# Mutational analysis of an antibody Fv against a Populus DUF4371 domain-containing protein

The target is a DUF4371 domain-containing protein from Populus, and the sequence below may be only one domain of it. The binder is an antibody Fv. Its residues carry the prefix H: or L: for the heavy or light chain; residues without a prefix belong to the target. Numbering runs sequentially along each chain.

Target: MEDQMFQILRLSYDCLDDSGQQCFVYCALFDERHKIVKGVLIESFIKEGIIKEMSRQATLDNGHSILDRLENVCLLERIDGGSVVKMHDLLRDMVIQILDEYSLVTSIFINTIMHNFLNRLS

Starting design: VH: EVQLLESGPGLVKPSQTLSLTCTVSGGSVSNFFSIWSWIRQHPGKGLEWIGYISASEITIYNPSLKSRVAMSVDTSKNQFSLTLSSVTAADTAVYYCARYQILKPSSVIWGQGTLVTVSS VL: DIQMTQSPSSLSASVGDRVTIACRASQSIRNFLNWYQQKPGKAPKLLIYAASNLQSGVPSRFSGSGSGTDFTLTISSVRPEDFATYFCQQLYSPTWTFGQGTKVDIK

Folding the sequences together gives this model.
């Protein structure tokens, strides 16, 4: 049952475009208890070069469209009427599996990414 | 589409510092998941990896070159750069920049290469 | 440091021949191996990633196999445009290494 759920969720991830996949993996850096306002998350996507900066409205629309897709395929959970999102712990486990699948170098980068990310939040 | 273009002097004198810049278009040098690499190829020889730098400025260098190599990222110009100090004729090569993607192993982008000749 | 040894260093083949190129790692690299094709005056082109996955746009006559330490690139029926130099690259270690290359010439 849980293995079938991970296979379905993995297929949802695999069907995302590059920006969607990067946005999803980036969200895994947040603590599981951390609820993130969508506006703050979209600003982070812009800052980290994950989504292209365009006109203000177009950038916000693109960011929200990506988050909507992630919510619609159950890769993110909508909270507080849809203004806030969070990621379930099982999906964080899936992200770790995805990163390990791609290279051993990714393990070193995961540790450094986590460290740099937490420093920027403080 | 992401495209890479190497630039720098084609001729460098021995003992000087070689400086190369890779200009990124169609993407951002600041991308969190990208790894920016330099690779060189000596005349008639194989490929030699020089090193890479991430957008977080984590660097890993080829141990044989580590004492002479530095890499940096310039987000304002959307570029990443290589310096190689104390060059000799043995550093004559075609220099390539390349982009690897942590989340997409199939996404490997190469520049066209630039010849650097070290000659007295 | 992980050494990558290719064999043969060069080979000659006729159009239609089956070509096999070997790449051996000095220690296990799992499947973290890329194959590249390079033509004179051009940058390398990715053919195979993760040992066996064919890059988009690469003809199906190319295939990769192997894991651990022993890897093979195969061209099932060589075409005139396949005469080039082929490189393997390990991406398992933080310090990447390339094989020495295999030149494939027309007989």
């Amino acid at each position: 049952m849980e293995d079938q759920m991970f296979q379905i969720l993995r297929l949802s991830y695999d069907c995302l475009d590059d920006s969607g996949q990067q946005c999803f993996v980036y969200c895994a850096l947040f603590d599981e208890r951390h609820k993130i306002v969508k506006g703050v998350l979209i600003e982070s996507f812009i800052k980290e070069g994950i989504i292209k900066e365009m006109s203000r409205q177009a950038t916000l629309d693109n960011g929200h469209s990506i988050l909507d897709r992630l919510e619609n395929v159950c890769l993110l959970e909508r909270i507080d009427g849809g203004s806030v999102v969070k990621m379930h712990d099982l999906l964080r486990d899936m992200v770790i599996q995805i990163l390990d699948e791609y290279s051993l170098v990714t393990s070193i980068f995961i540790n450094t990414i986590m460290h740099n990310f937490l420093n920027r939040l403080s | 589409e992401v495209q890479l273009l190497e630039s720098g002097p084609g001729l460098v004198k021995p003992s000087q510092t070689l400086s190369l810049t890779c200009t990124v278009s169609g993407g951002s040098v600041s991308n969190f998941f990208s790894i920016w690499s330099w690779i060189r190829q000596h005349p008639g020889k194989g490929l030699e990896w020089i090193g890479y730098i991430s957008a977080s400025e984590i660097t890993i260098y080829n141990p044989s070159l580590k004492s002479r190599v530095a890499m940096s990222v310039d987000t304002s110009k959307n570029q990443f750069s290589l310096t190689l100090s104390s060059v000799t004729a043995a550093d004559t090569a075609v220099y390539y920049c390349a982009r690897y993607q942590i989340l997409k192993p199939s996404s490997v982008i190469w520049g066209q290469g630039t010849l650097v000749t070290v000659s007295s | 440091d992980i050494q990558m040894t290719q064999s043969p260093s060069s080979l000659s083949a006729s159009v239609g021949d089956r070509v096999t190129i070997a790449c051996r790692a000095s220690q296990s690299i799992r499947n973290f191996l890329n194959w590249y094709q390079q033509k004179p005056g051009k940058a390398p082109k990715l053919l195979i990633y993760a040992a066996s996955n064919l890059q988009s746009g690469v003809p199906s006559r190319f295939s990769g196999s192997g894991s651990g330490t022993d890897f093979t690139l195969t061209i099932s029926s060589v075409r005139p445009e396949d005469f080039a130099t082929y490189f393997c690259q390990q991406l398992y270690s933080p310090t990447w290494t390339f094989g020495q290359g295999t030149k494939v010439d027309i007989k």

The starting design sits mainly on helical target residues, chiefly through its heavy chain. In CDR-H1, H:N31 hydrogen-bonds to Q22 and the backbone of G49, H:F32 lies against Y26, L29, E48, I50 and I113, and H:F33 covers Q22, V25, Y26 and I50. H:I35, H:Y52 and H:I102 converge on F109. In CDR-H3, H:L103 meets Q22, V25 and Y102, H:K104 forms a salt bridge with D18, and H:P105 rests on Y102. The light chain adds L:F32 against S103.

All structures, gains, losses and null results described here are computed estimates, not measurements. Each mutant is built on the running best, which at first is the starting design.

## 1. H:N31T/L:Y92L

The first mutant changes one residue in each chain. H:N31, in CDR-H1, hydrogen-bonds to Q22 and the backbone of G49; L:Y92, in CDR-L3, only grazes L104 and V105. Carrying H:N31T/L:Y92L, the binder is probably far weaker than the running best, which stays unchanged. The model gives no reliable placement for either new side chain. Threonine is shorter than asparagine and lacks its amide, so lost hydrogen bonding may contribute, but the two mutations are not separated.

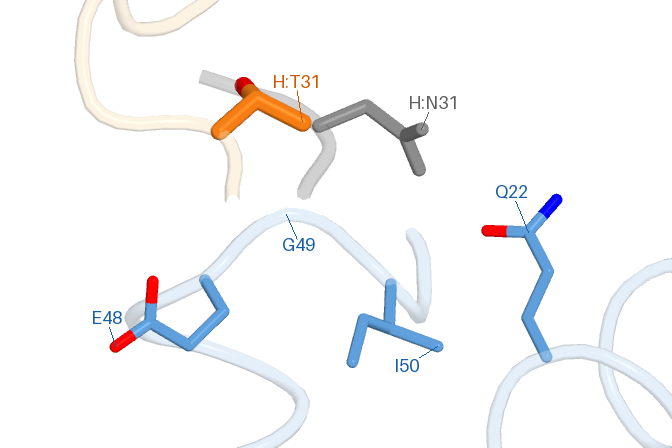
Close-up of H:N31T with target residues Q22, E48, G49 and I50; the old side chain is gray, the new one orange and the target blue. The close-ups each come from a single predicted structure, whose polar contacts are dashed; some don't hold up in repeat predictions, and the text doesn't count them.

## 2. H:F32W/H:I102T

H:F32 lies against Y26, L29, E48, I50 and I113 and shares a backbone-to-backbone hydrogen bond with E48. H:I102, in CDR-H3, rests on F109. Once H:F32W/H:I102T is made, the binder is predicted to grip the target more loosely than the running best does, and the mutant is set aside. H:W32 keeps most of its neighbors but loses I50, and a side-chain hydrogen bond to E48 replaces the backbone pairing. H:T102 still touches F109. The larger indole may fit this site less well, though the polar threonine could equally be responsible.

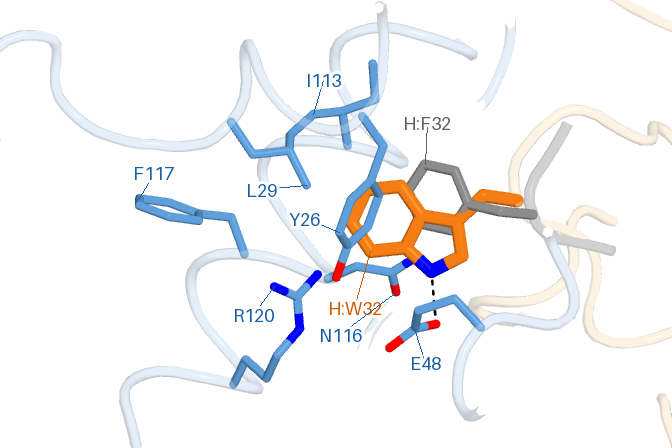
Close-up of H:F32W with target residues Y26, L29, E48, I113, N116, F117 and R120.

## 3. H:S56E/H:I58N

Both mutations fall in CDR-H2. H:S56 has no steady target contact, and H:I58 lightly touches F109 and T112. For H:S56E/H:I58N, the prediction is no real change in binding, and the running best is retained. H:E56 now lies near E48, a like charge, while H:N58 keeps only a light touch on T112. The small effect probably reflects how little either original side chain contributes here.

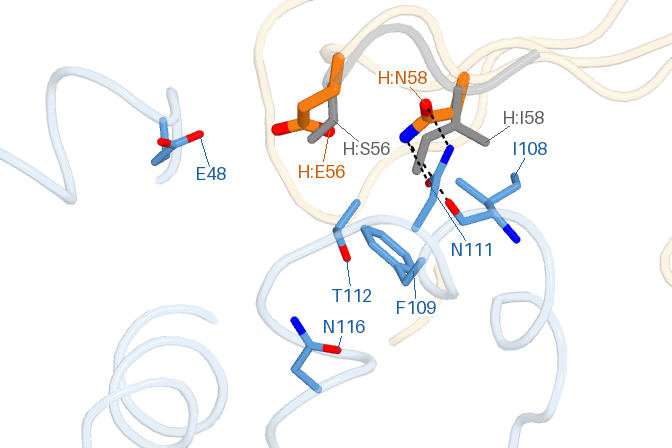
Close-up of H:I58N and H:S56E with target residues E48, I108, F109, N111, T112 and N116.

## 4. H:F32W/L:R30S

Tryptophan returns at H:32, still replacing the phenylalanine that lies among Y26, L29, E48, I50 and I113. It is now paired with a CDR-L1 mutation at L:R30, which makes only slight contact with D100. Here is the call for H:F32W/L:R30S: predicted binding is sharply down, and neither mutation is kept. With no dependable pose, the contacts cannot explain the loss. Serine does remove a positive charge near the acidic D100, which may matter.

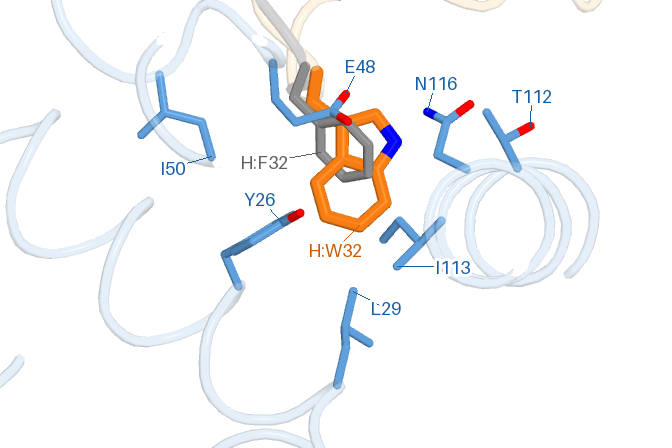
Close-up of H:F32W with target residues Y26, L29, E48, I50, T112, I113 and N116.

## 5. H:L103D/L:P94G

H:L103, in CDR-H3, sits against Q22, V25 and Y102. L:P94, in CDR-L3, has no lasting contact with the target. Carrying H:L103D/L:P94G, the binder is probably much weaker than the running best, which is still the starting design. Neither new residue is placed with confidence. A charged aspartate is likely a poor substitute for leucine beside V25 and Y102, although the effect of L:P94G is not isolated.

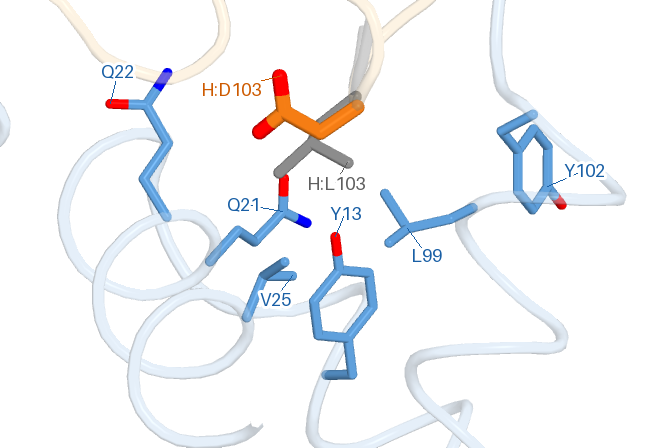
Close-up of H:L103D with target residues Y13, Q21, Q22, V25, L99 and Y102.

## 6. H:F32R/H:I102E

This mutant places a basic residue at H:32, where phenylalanine covers Y26, L29, E48, I50 and I113, and an acidic one at H:102, where isoleucine meets F109. Once H:F32R/H:I102E is made, the binder is expected to hold the target more loosely than the running best does, so both mutations are dropped. H:R32 keeps the backbone pairing with E48, adds a salt bridge to it and touches F109, but loses Y26, L29, I50 and I113. H:E102 remains against F109, and L:W96 newly reaches L104. The salt bridge probably does not repay the lost hydrophobic contact.

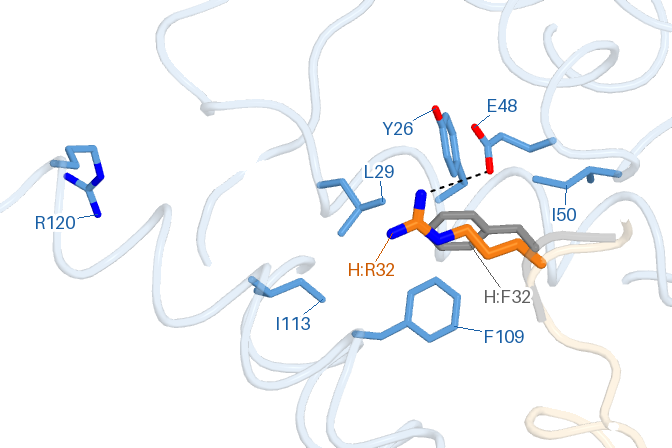
Close-up of H:F32R with target residues Y26, L29, E48, I50, F109, I113 and R120.

## 7. H:F32S/H:Y52G

Two aromatic side chains are removed together: H:F32, with its contacts to Y26, L29, E48, I50 and I113, and H:Y52, which rests on F109 from CDR-H2. For H:F32S/H:Y52G, the prediction is a far worse binder, and the running best stands. No trustworthy pose emerges. Loss of aromatic surface is the likely cause, but the two positions cannot be ranked.

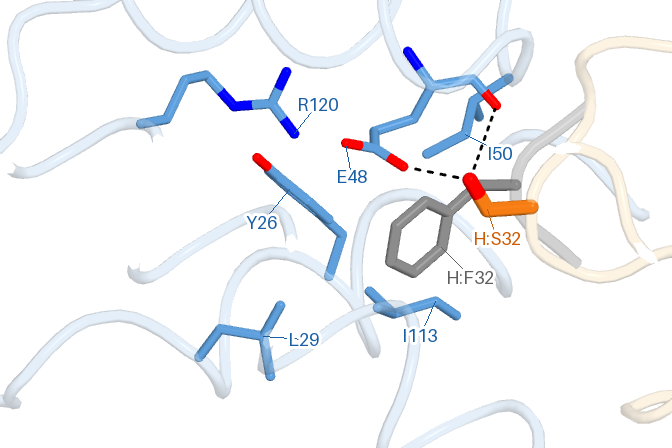
Close-up of H:F32S with target residues Y26, L29, E48, I50, I113 and R120.

## 8. H:S30R/H:S54I

H:S30, in CDR-H1, brushes E48 and G49, while H:S54, in CDR-H2, has no steady partner. Here is the call for H:S30R/H:S54I: predicted binding is up, and both mutations are carried forward in a new running best. The side chain of H:R30 hydrogen-bonds to the backbone of K47, and H:I54 lightly touches V105 and I108. A longer polar side chain at one position and a hydrophobic one at the other plausibly add contact, but their shares are unknown.

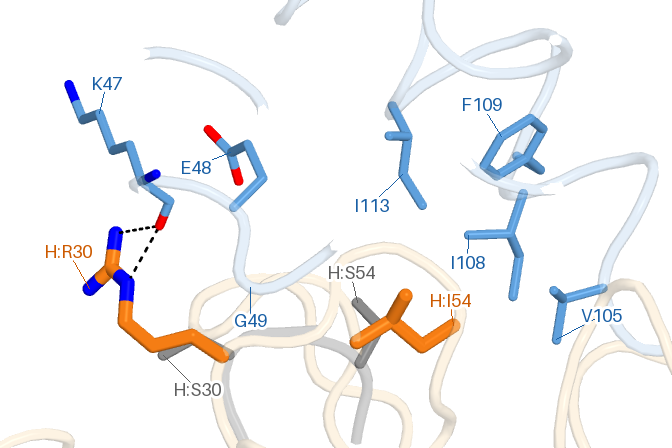
Close-up of H:S30R and H:S54I with target residues K47, E48, G49, V105, I108, F109 and I113.

## 9. H:F33I

In the new running best, H:F33 covers Q22, V25, Y26, I50 and F109. This mutant changes that residue alone. Carrying H:F33I, the binder is probably weaker than the running best, and phenylalanine is restored. H:I33 keeps only Q22. H:R30 swaps its K47 contact for a salt bridge with E48 and hydrogen bonds to R120, while H:N31 loses the G49 backbone and H:F32 its backbone pairing with E48. The smaller, non-aromatic side chain probably leaves too much of this surface uncovered.

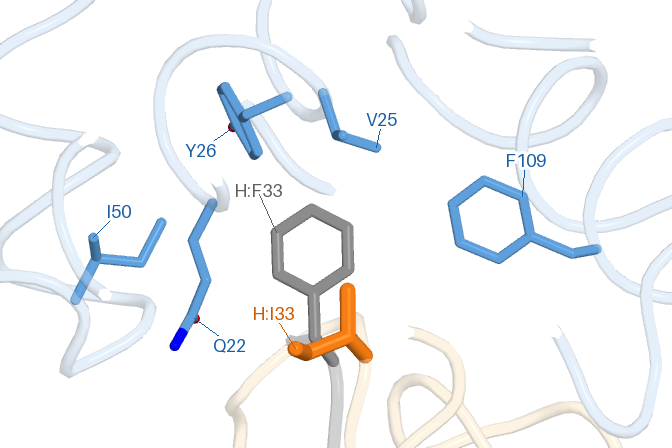
Close-up of H:F33I with target residues Q22, V25, Y26, I50 and F109.

## 10. H:R30K/H:F33Q

Both mutations lie in CDR-H1. H:R30 hydrogen-bonds to the backbone of K47, and H:F33 again covers Q22, V25, Y26, I50 and F109. Once H:R30K/H:F33Q is made, the binder is predicted to grip the target far more loosely than the running best does, and neither mutation is retained. H:K30 makes only light contacts with I46, K47, E48 and G49, and H:Q33 keeps just Q22. H:F32 gains Q22 but loses L29. Polar glutamine probably suits the hydrophobic neighbors poorly, though H:R30K may share the blame.

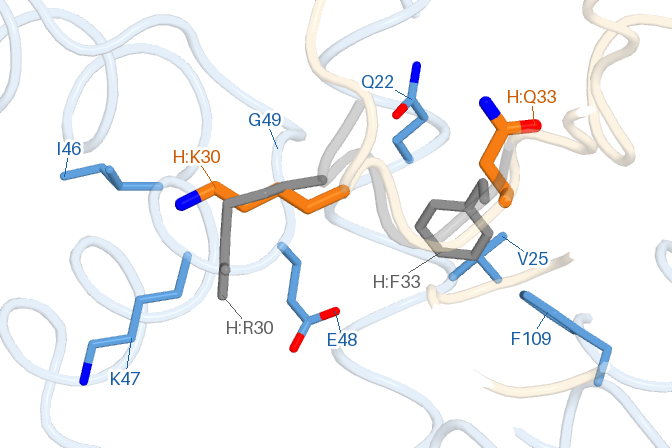
Close-up of H:F33Q and H:R30K with target residues Q22, V25, I46, K47, E48, G49 and F109.

## 11. H:L103F/H:K104R

These CDR-H3 neighbors meet different chemistry: H:L103 lies against Q22 and V25, and H:K104 forms a salt bridge with D18. For H:L103F/H:K104R, the prediction is a worse binder, and both original residues stay. Yet the modelled contacts grow. H:F103 adds Q21 and L99, H:R104 keeps the D18 salt bridge and adds a hydrogen bond to Q21, and H:I102 gains backbone pairing with L104. The contacts therefore do not explain the loss.

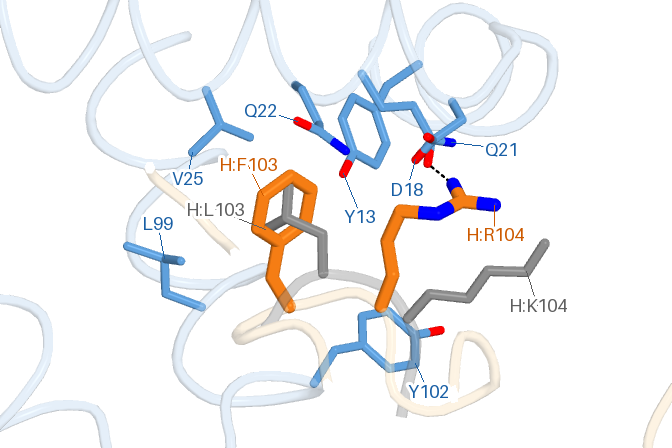
Close-up of H:L103F and H:K104R with target residues Y13, D18, Q21, Q22, V25, L99 and Y102.

## 12. L:P94N

In the running best, L:P94 in CDR-L3 rests on I108. It is the only residue changed here. Here is the call for L:P94N: predicted binding is up, and the mutation joins H:S30R and H:S54I in the running best. L:N94 rests on I108 just as proline did, so the listed contacts give no reason for the gain.

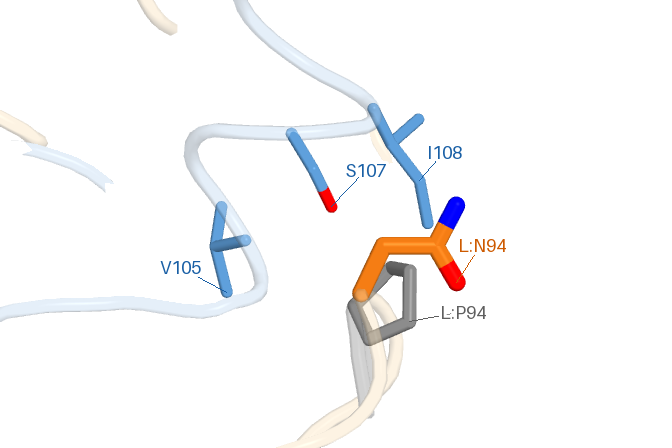
Close-up of L:P94N with target residues V105, S107 and I108.

## 13. H:F33L/L:F32T

H:F33 now covers Q22, V25, Y26 and I50, and L:F32, in CDR-L1, touches Y102 and S103. Carrying H:F33L/L:F32T, the binder is probably stronger than the running best, and both mutations are carried forward. H:L33 meets Q22 and F109, while L:T32 keeps S103. H:R30 exchanges a salt bridge with E53 for one with E48 and packs against K47; H:N31 shifts its hydrogen bond from the backbone of G49 to that of E48, and H:F32 loses its backbone pairing with E48. The closer E48 contacts may help, but neither mutation can be credited alone.

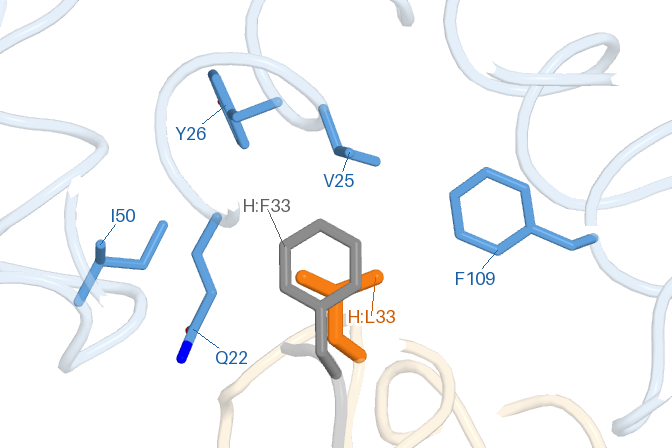
Close-up of H:F33L with target residues Q22, V25, Y26, I50 and F109.

## 14. L:R30N

In the running best, L:R30 forms a salt bridge with D100 and hydrogen bonds to its backbone and to S103. Only this residue changes. Once L:R30N is made, the binder is predicted to grip the target far more loosely than the running best does, and arginine is kept. L:N30 has no steady contact. Across the interface, H:N31 and H:F32 lose contacts with E48, H:F32 gains I50, and H:R30 lies near the like charge of K47. Asparagine is shorter and uncharged, so it probably cannot replace the link to D100.

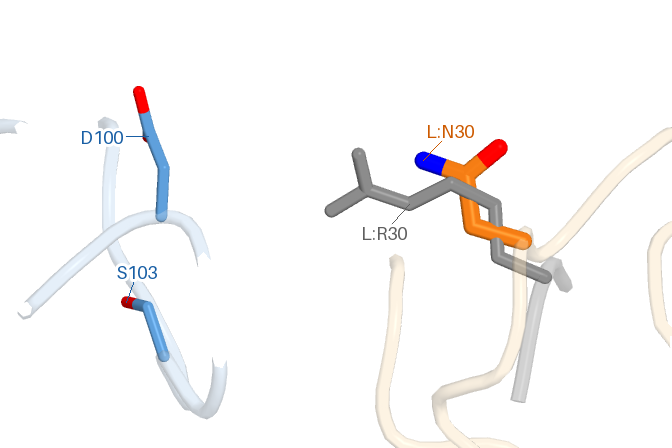
Close-up of L:R30N with target residues D100 and S103.

## 15. The final design and what the target favors

The overall best is the mutant from section 13, carrying H:S30R, H:F33L, H:S54I, L:F32T and L:P94N. It is predicted to bind far better than the starting design.

Final design: VH: EVQLLESGPGLVKPSQTLSLTCTVSGGSVRNFLSIWSWIRQHPGKGLEWIGYIIASEITIYNPSLKSRVAMSVDTSKNQFSLTLSSVTAADTAVYYCARYQILKPSSVIWGQGTLVTVSS VL: DIQMTQSPSSLSASVGDRVTIACRASQSIRNTLNWYQQKPGKAPKLLIYAASNLQSGVPSRFSGSGSGTDFTLTISSVRPEDFATYFCQQLYSNTWTFGQGTKVDIK

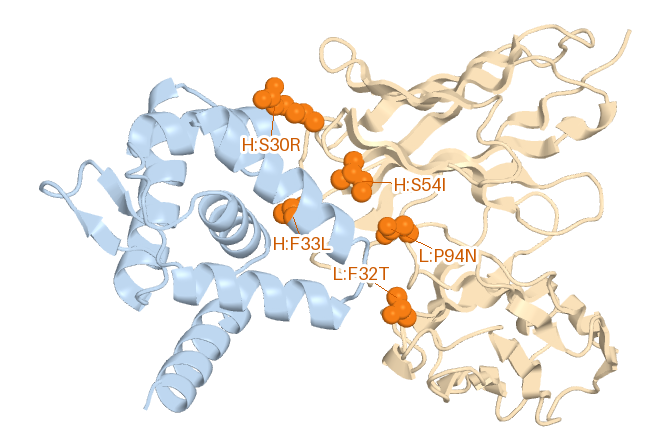
The whole final complex, with the target pale blue, the binder pale orange and the side chains that differ from the start shown as orange spheres.

The predictions favor a hydrophobic heavy-chain center flanked by charged contacts. At H:32, phenylalanine is preferred: tryptophan, arginine and serine all appear in weaker mutants, though always beside a second mutation. At H:33, isoleucine alone is unfavorable and glutamine appears in a much weaker mutant, whereas leucine is accepted together with L:F32T; hydrophobicity alone is therefore not a sufficient guide. Leucine at H:103 suits Q22, V25 and Y102, while aspartate and phenylalanine there both accompany losses.

Among charged positions, L:R30 has the clearest support, since L:R30N alone is predicted to cost much of the binding; a positive charge facing D100 is worth keeping. H:K104 pairs with D18, and H:R30 with E48. H:N31 supplies hydrogen bonds to Q22 and the E48 backbone, and its replacement by threonine appears in a much weaker mutant.

Around V105, I108 and F109, the final model uses H:Y52, H:I54 and H:I102, which favors aromatic or aliphatic side chains there. Asparagine is favored over proline at L:94, for reasons the contacts do not show. The predictions advise against trading hydrophobic cover at H:32 for a salt bridge, and against judging a mutation by its number of new contacts alone.